User: What surface of this Bacillota toxin regulator does the 92-residue minibinder cover?

Target: MKQEKSTQEKEYAEYKAKMKPYEEVQLTDAKNKADAEKQRIEKENQVKAEKEAAEKKAAEEKAAEEARQKAAEAAKGYETGITYNQLARTPNDYIGKKVKFKGKVIQVLEGTTETQIRLAVNGDYDSVLYCAVPKSKTENTRILENDRITVMGISMGLLSYKSTMGGTITIPSISVDDWGQN

Starting binder: GRVRFRFPPSASADRISAFKRVLIIALYKRGITLLIEVEKNEDDGYDVTVYIKEEDGFDYEDGFDEEFDDEEARLPLDVLAERAVAAVRAVQ

Here is the predicted structure of the unmutated complex.
């Protein structure tokens, strides 16, 4: 009775010892498969993220190029060929018309909503243009006396003001849409 | 005389500059050339003042003020400019 029971326990212990290496292999194989699946999922997520980043960058580059082309096309609209003499001699013919001028800044006055500029067209002090530049266009870059700039804007007719010498000065006026340093 | 248009602080400096442009053009097309000044008002908005010439100079005794609320200040600029032209013509 005792010896038969002890024999059964020994046989079961030997069976368990024989099977243990196979159980360990199965557990290791299951772990390796789980790790491989995790790595596959991580790689798929990384590839997806890289694709989305590339698509976003491509969309941003396309939008930037379209914005540059649109700005360049809009800038062509200011190349109307309207001259300073036309603005000075027949200002009513050009009210609301787009104009583009290059010149030297000879005076800057910073106003409440606009920077007010006197511009000597092509550096010619006999061809002075009044330019009103919205404050947002000078927030990051100030316009200074003696700067050489290009202005693009809308002809506003003649403007009259008192000089420091007491005489009345009448010159063409521009409401500026954009400007740049030369 | 003068006409003053008071804008609330919700109207940006650039919007005031754009209103001034449209107003000047609208007046000029009607043969009217007047001095226009912009000043910051006590409510941190902007006052746009059109000065009306009298026979021998400026006379400000018959001033007219119009105050725009936030909704009016957001109206299309051509609508605001035509209201401003009407006010200027009524004072002349």
């Amino acid at each position: 009775m005792k010896q038969e029971k002890s024999t059964q326990e020994k046989e079961y212990a030997e069976y368990k010892a024989k099977m243990k290496p196979y159980e360990e292999v199965q557990l290791t194989d299951a772990k390796n498969k789980a790790d491989a699946e995790k790595q596959r999922i991580e790689k798929e997520n990384q590839v997806k993220a890289e694709k989305e980043a590339a698509e976003k960058k491509a969309a941003e580059e396309k939008a930037a190029e379209e914005a540059r082309q649109k700005a360049a096309e809009a800038a062509k609209g200011y190349e109307t060929g309207i001259t300073y003499n036309q603005l000075a001699r027949t200002p009513n013919d050009y009210i609301g018309k787009k104009v583009k001028f290059k010149g030297k800044v000879i005076q800057v006055l910073e106003g409440t909503t606009e920077t007010q500029i006197r511009l000597a067209v092509n550096g010619d002090y006999d061809s002075v243009l009044y330019c009103a530049v919205p404050k947002s266009k000078t927030e990051n870059t100030r316009i200074l006396e003696n700067d050489r700039i290009t202005v693009m804007g809308i002809s506003m007719g003649l403007l009259s003001y008192k000089s420091t010498m007491g005489g009345t000065i009448t010159i063409p006026s521009i409401s500026v849409d954009d400007w740049g340093q030369n | 005389g003068r006409v003053r248009f008071r804008f609330p602080p919700s109207a940006s400096a650039d919007r005031i500059s754009a209103f001034k442009r449209v107003l000047i053009i609208a007046l000029y097309k009607r043969g009217i050339t007047l001095l226009i000044e912009v000043e910051k008002n006590e409510d941190d908005g902007y006052d746009v003042t059109v000065y009306i010439k009298e026979e021998d100079g400026f006379d400000y005794e018959d001033g007219f003020d119009e105050e725009f609320d936030d909704e009016e200040a957001r109206l299309p600029l051509d609508v605001l400019a035509e209201r401003a032209v009407a006010a200027v013509r009524a004072v002349q």

Model: It covers a patch of target strands, including Glu114, Met156 and Asp177, bordered by loop residues Ile95 and Thr113 and helical Ser136. The binder meets it mainly with its first helix. All structures and binding outcomes here are computed, not measured.

User: Would Y28F, in that helix, bind better or worse than the starting design?

Model: Worse, by prediction. The binder's Tyr28 hydrogen-bonds to target Asn92 and rests against Asn92, Ile95 and Gly157. Phenylalanine, lacking the hydroxyl, loses the hydrogen bond and the Gly157 contact, which suggests a polar tip is useful here.

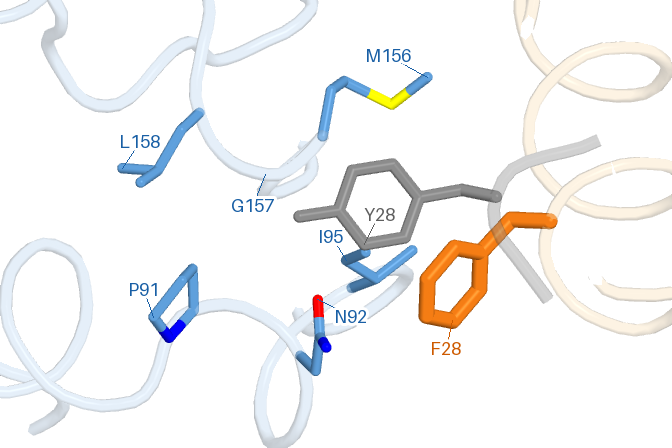
Y28F near target Asn92, Ile95 and Gly157, with the old side chain gray, the new one orange and target residues blue. In every panel, a dashed line is a polar contact in that particular model; the discussion ignores those that don't recur across predictions.

User: Judge A13V with K40A: does binding drop?

Model: Yes, predicted binding drops sharply. Val13 touches target Thr113 as alanine does, and binder position 40, in the second strand, only grazes Thr112 either way. Nearby, the binder's Asp14 loses its hydrogen bond to the Ser136 backbone, and Ile16 and Ser17 lose packing. The helix may sit less snugly, but neither substitution can be singled out.

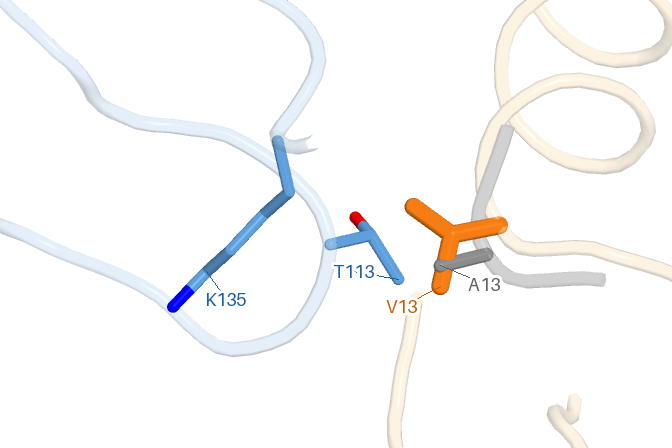
A13V beside target Thr113 and Lys135.

User: What happens to binding when the binder carries I25T?

Model: It probably deteriorates a great deal. Ile25, in the first helix, nestles against the target's Ile95 and Met156, while the smaller, more polar threonine hardly reaches them. This oily patch seems to need a substantial nonpolar partner.

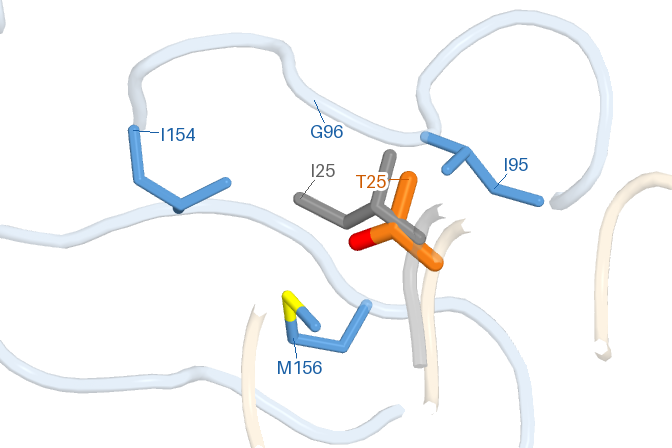
I25T facing target Ile95 and Met156.

User: Which direction does affinity move with S17F?

Model: Upward, in the prediction. The binder's Ser17 hydrogen-bonds to target Glu114. Phenylalanine gives up that bond but lies across Glu114, Ala132, Val133 and Pro134, plausibly gaining by burying more surface. This variant becomes the current lead.

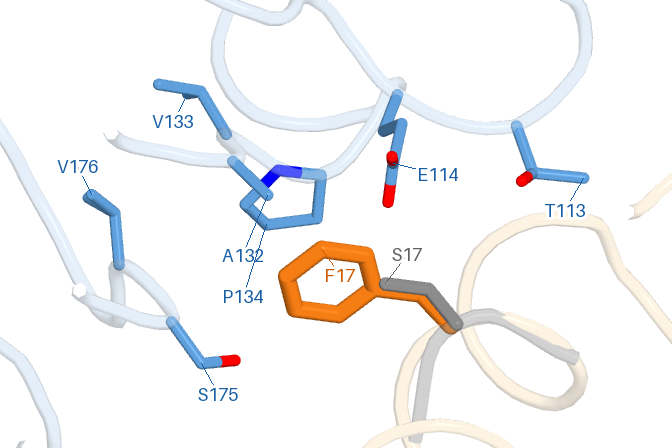
S17F among target Glu114, Ala132, Val133 and Pro134.

User: Does R21I with Y46F weaken the interaction?

Model: Yes, it is predicted to weaken greatly. In the current lead, the binder's Arg21 lies along target Ile154, Met156 and Ser175, hydrogen-bonds to Ser175 and forms a salt bridge with Asp177. Its Tyr46, in the third strand, touches Thr113. The variant cannot be placed reliably, so its contacts are unknown. Losing arginine's polar bonds is a plausible cause, though this trial cannot separate the substitutions.

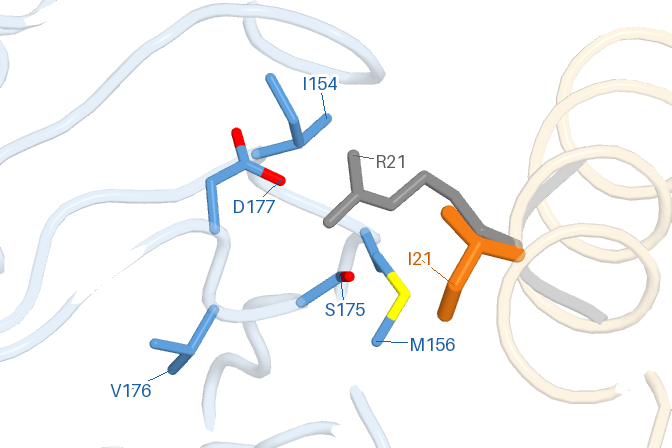
R21I with target Ile154, Met156, Ser175 and Asp177.

User: Would Y28K bind better or worse than the current lead?

Model: Better, as modelled. Lysine gives up tyrosine's contacts with target Asn92, stays against Ile95, and hydrogen-bonds to the backbone of Met156 and Leu158. Its flexible chain and amino tip seem well suited to reaching backbone carbonyls, which phenylalanine cannot bond to in this way. The current lead now carries Phe17 and Lys28.

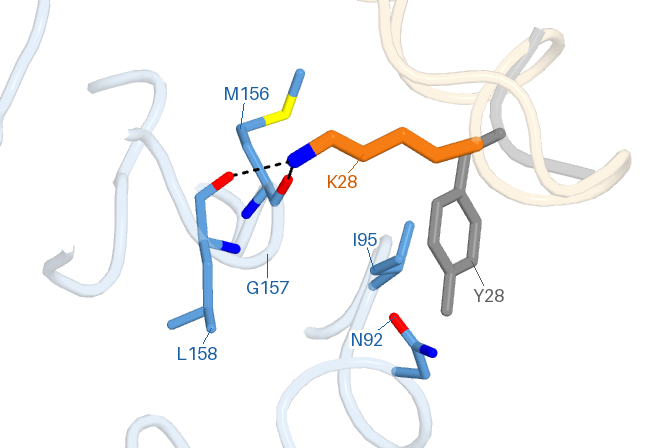
Y28K near target Asn92, Ile95, Met156 and Leu158.

User: Judge R21H with K28Y: does binding drop?

Model: Yes, computed binding falls steeply, and no dependable bound arrangement emerges. The pair removes Lys28's backbone bonds and the binder's Arg21 network, which now includes the target's Val176 backbone. Histidine is shorter than arginine and mostly neutral. Since earlier designs dock with Tyr28, I suspect position 21 most, but both substitutions may contribute.

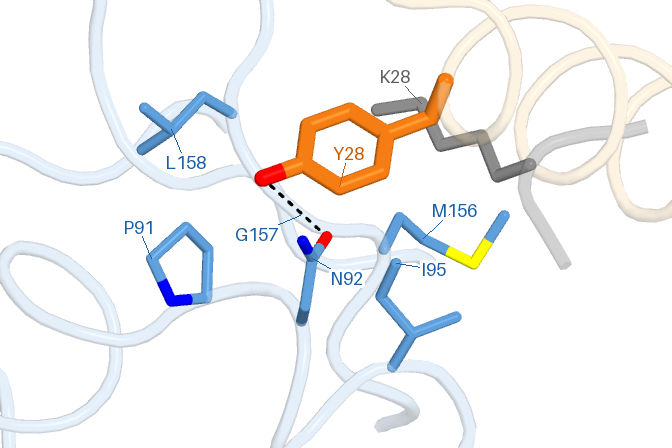
K28Y near target Asn92, Ile95, Met156 and Leu158.

User: What happens to binding with F17S?

Model: It probably stays level. Serine loses the ring's packing on target Ala132, Val133 and Pro134, but hydrogen-bonds to Glu114 and the Thr113 backbone, which may compensate. Phenylalanine's earlier advantage thus seems to depend on context and does not show with Lys28 present. The current lead keeps Phe17.

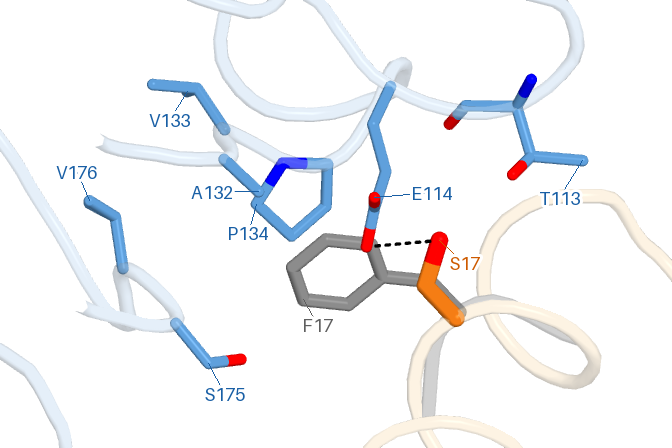
F17S among target Thr113, Glu114, Ala132 and Pro134.

User: Which direction does affinity move with D14W?

Model: Predicted affinity stays about where it is. The binder's Asp14, early in the first helix, hydrogen-bonds to the side chain and backbone of target Ser136. Tryptophan rests on Pro134 instead, apparently an even trade of polar bonds for nonpolar contact. Asp14 stays.

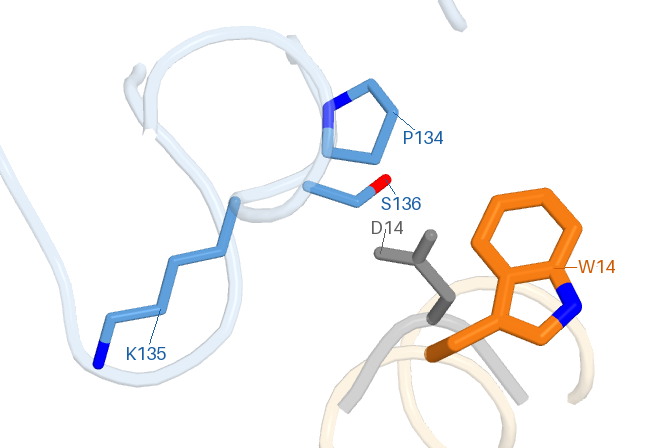
D14W beside target Pro134, Lys135 and Ser136.

User: Does A13E weaken the interaction?

Model: No, the modelled interaction is essentially unaffected. The binder's Ala13 touches target Thr113 and Lys135, and glutamate keeps the first contact while forming a salt bridge with the lysine. Meanwhile, binder Asp14 and Arg21 each lose a hydrogen bond to the target backbone, perhaps cancelling the gain. Ala13 stays.

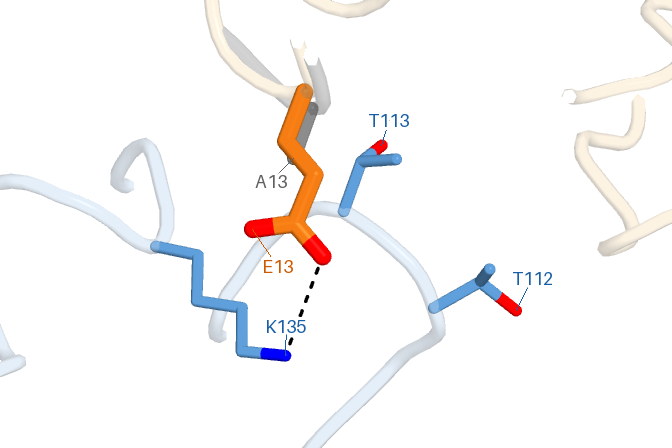
A13E beside target Thr112, Thr113 and Lys135.

User: Would R21Y with Y46H bind better or worse than the current lead?

Model: Worse, according to the prediction. Tyr21 hydrogen-bonds to target Glu114 and lies against Glu114, Ala132, Met156 and Ser175, but arginine's bonds to Ser175, Val176 and Asp177 disappear. His46 touches Thr113 just as tyrosine does. The contacts point toward position 21, without isolating it. The pair is left behind.

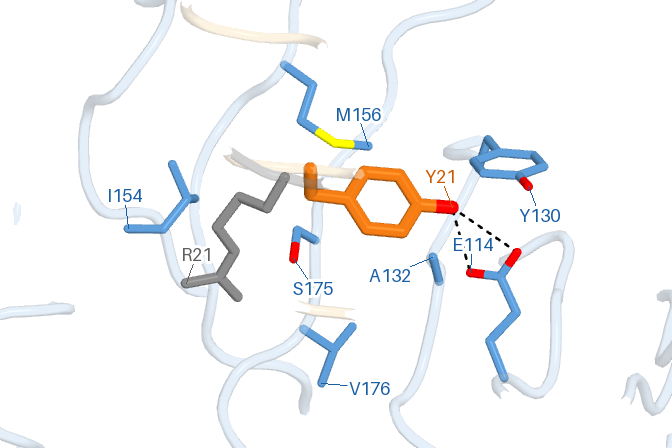
R21Y among target Glu114, Ala132, Met156 and Ser175.

User: Judge R21Q: does binding drop?

Model: Yes, it is expected to drop. Glutamine still touches target Met156 and Ser175, but loses the Ile154 contact, the hydrogen bonds and the Asp177 salt bridge. This substitution stands alone, so it supports the inference that arginine's reach and charged tip matter, and that polarity is not enough.

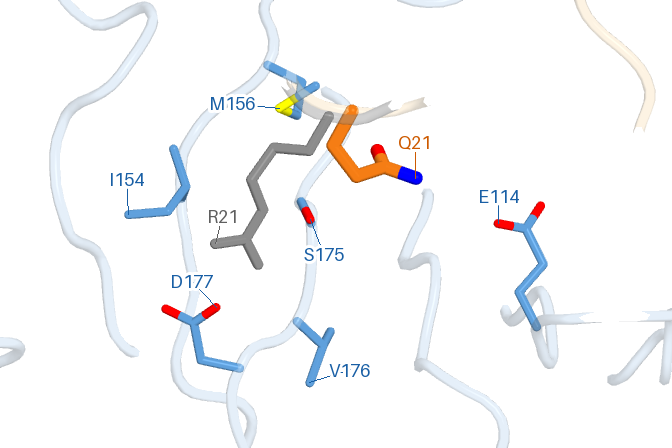
R21Q facing target Met156, Ser175, Val176 and Asp177.

User: What happens to binding when the binder carries A18Y and I24V?

Model: It probably improves. Both sit in the first helix. Ala18 has no lasting target contact, while tyrosine just brushes Pro134, Val176 and Asp177. Valine keeps isoleucine's contact with target Met156. Elsewhere, binder Asp14 gains packing on Ser136, Phe17 on Ser175 and Lys29 on Ile95. The helix may settle more closely, but neither substitution can take the credit alone. Both join the current lead.

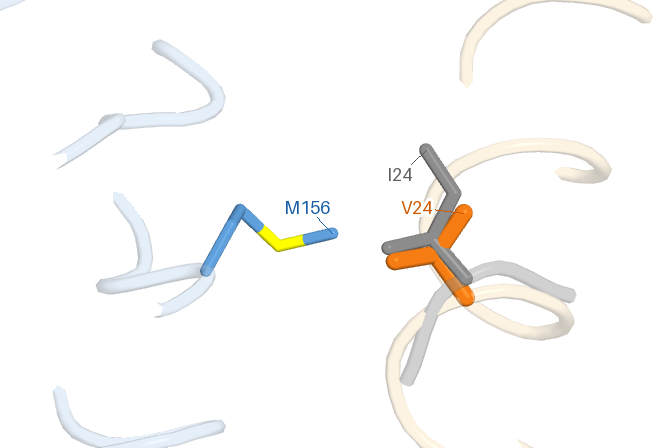
I24V against target Met156.

User: Which direction does affinity move with A13P and I16E?

Model: Downward, as computed. Pro13 loses alanine's contacts with target Thr113 and Lys135. Glu16 still touches Thr113, but puts a charge where isoleucine offers a nonpolar surface, and the binder's Tyr46 slips off that threonine. Proline may alter the start of the helix, or glutamate may be unwelcome near the target's Glu114; the trial cannot distinguish these. Neither is kept.

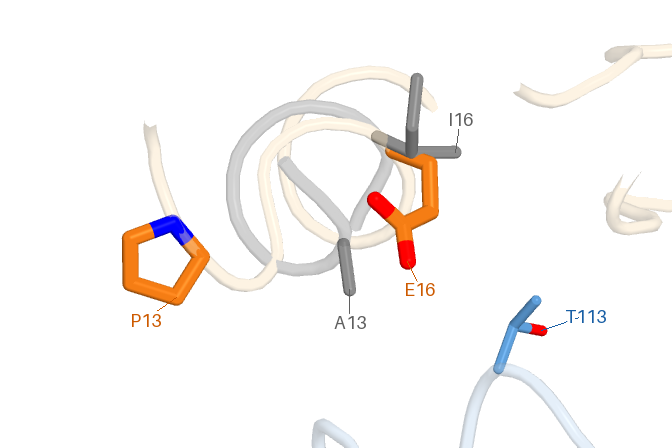
A13P and I16E near target Thr113, with the old binder laid onto the new pose.

User: Does K29L weaken the interaction?

Model: No, predicted binding is about the same. At this position in the first helix, lysine and leucine both lean on target Ile95. Lysine's hydrocarbon stem apparently serves as well as leucine's side chain, so Lys29 stays.

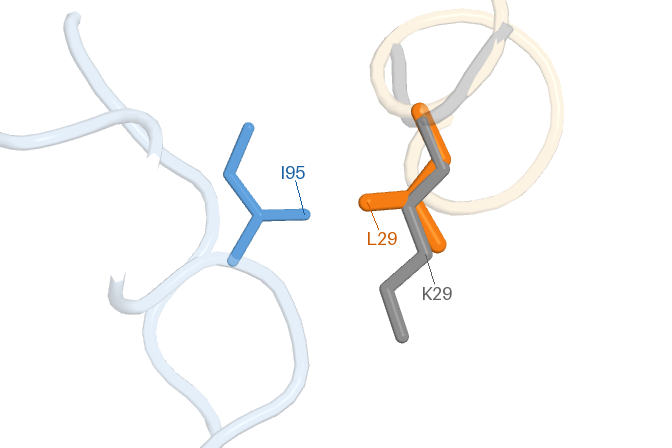
K29L against target Ile95.

User: Which design comes out best overall?

Model: The one carrying S17F, A18Y, I24V and Y28K. It is predicted to bind far better than the starting design, with a confidently modelled interface.

Final binder: GRVRFRFPPSASADRIFYFKRVLVIALKKRGITLLIEVEKNEDDGYDVTVYIKEEDGFDYEDGFDEEFDDEEARLPLDVLAERAVAAVRAVQ

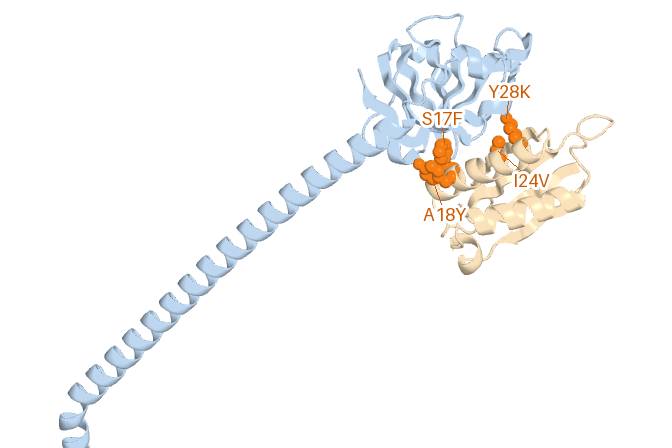
The whole final complex, with the target pale blue, the binder pale orange and side chains that differ from the start as orange spheres.

User: What does this target want from a binder?

Model: The predictions favor a helix that combines nonpolar packing with long, positively charged side chains. On the binder, Arg21 reaches the target's Ser175, Val176 and Asp177, Ile25 covers Ile95 and Met156, and Lys28 bonds to the backbone of Met156 and Leu158. Tyr18 and Val24 are favored as a pair. Binder Lys20 also forms a salt bridge with target Glu114, though no trial tests it.

Other binder positions allow more choice. Position 17 takes a ring for packing or, alongside Lys28, a serine for hydrogen bonding. Position 13 accepts alanine or glutamate, 14 aspartate or tryptophan, and 29 lysine or leucine.

The predictions argue against replacing Arg21, putting a small polar residue at 25, or leaving 28 without a hydrogen-bonding tip. They also disfavor A13V with K40A and A13P with I16E, though only as pairs.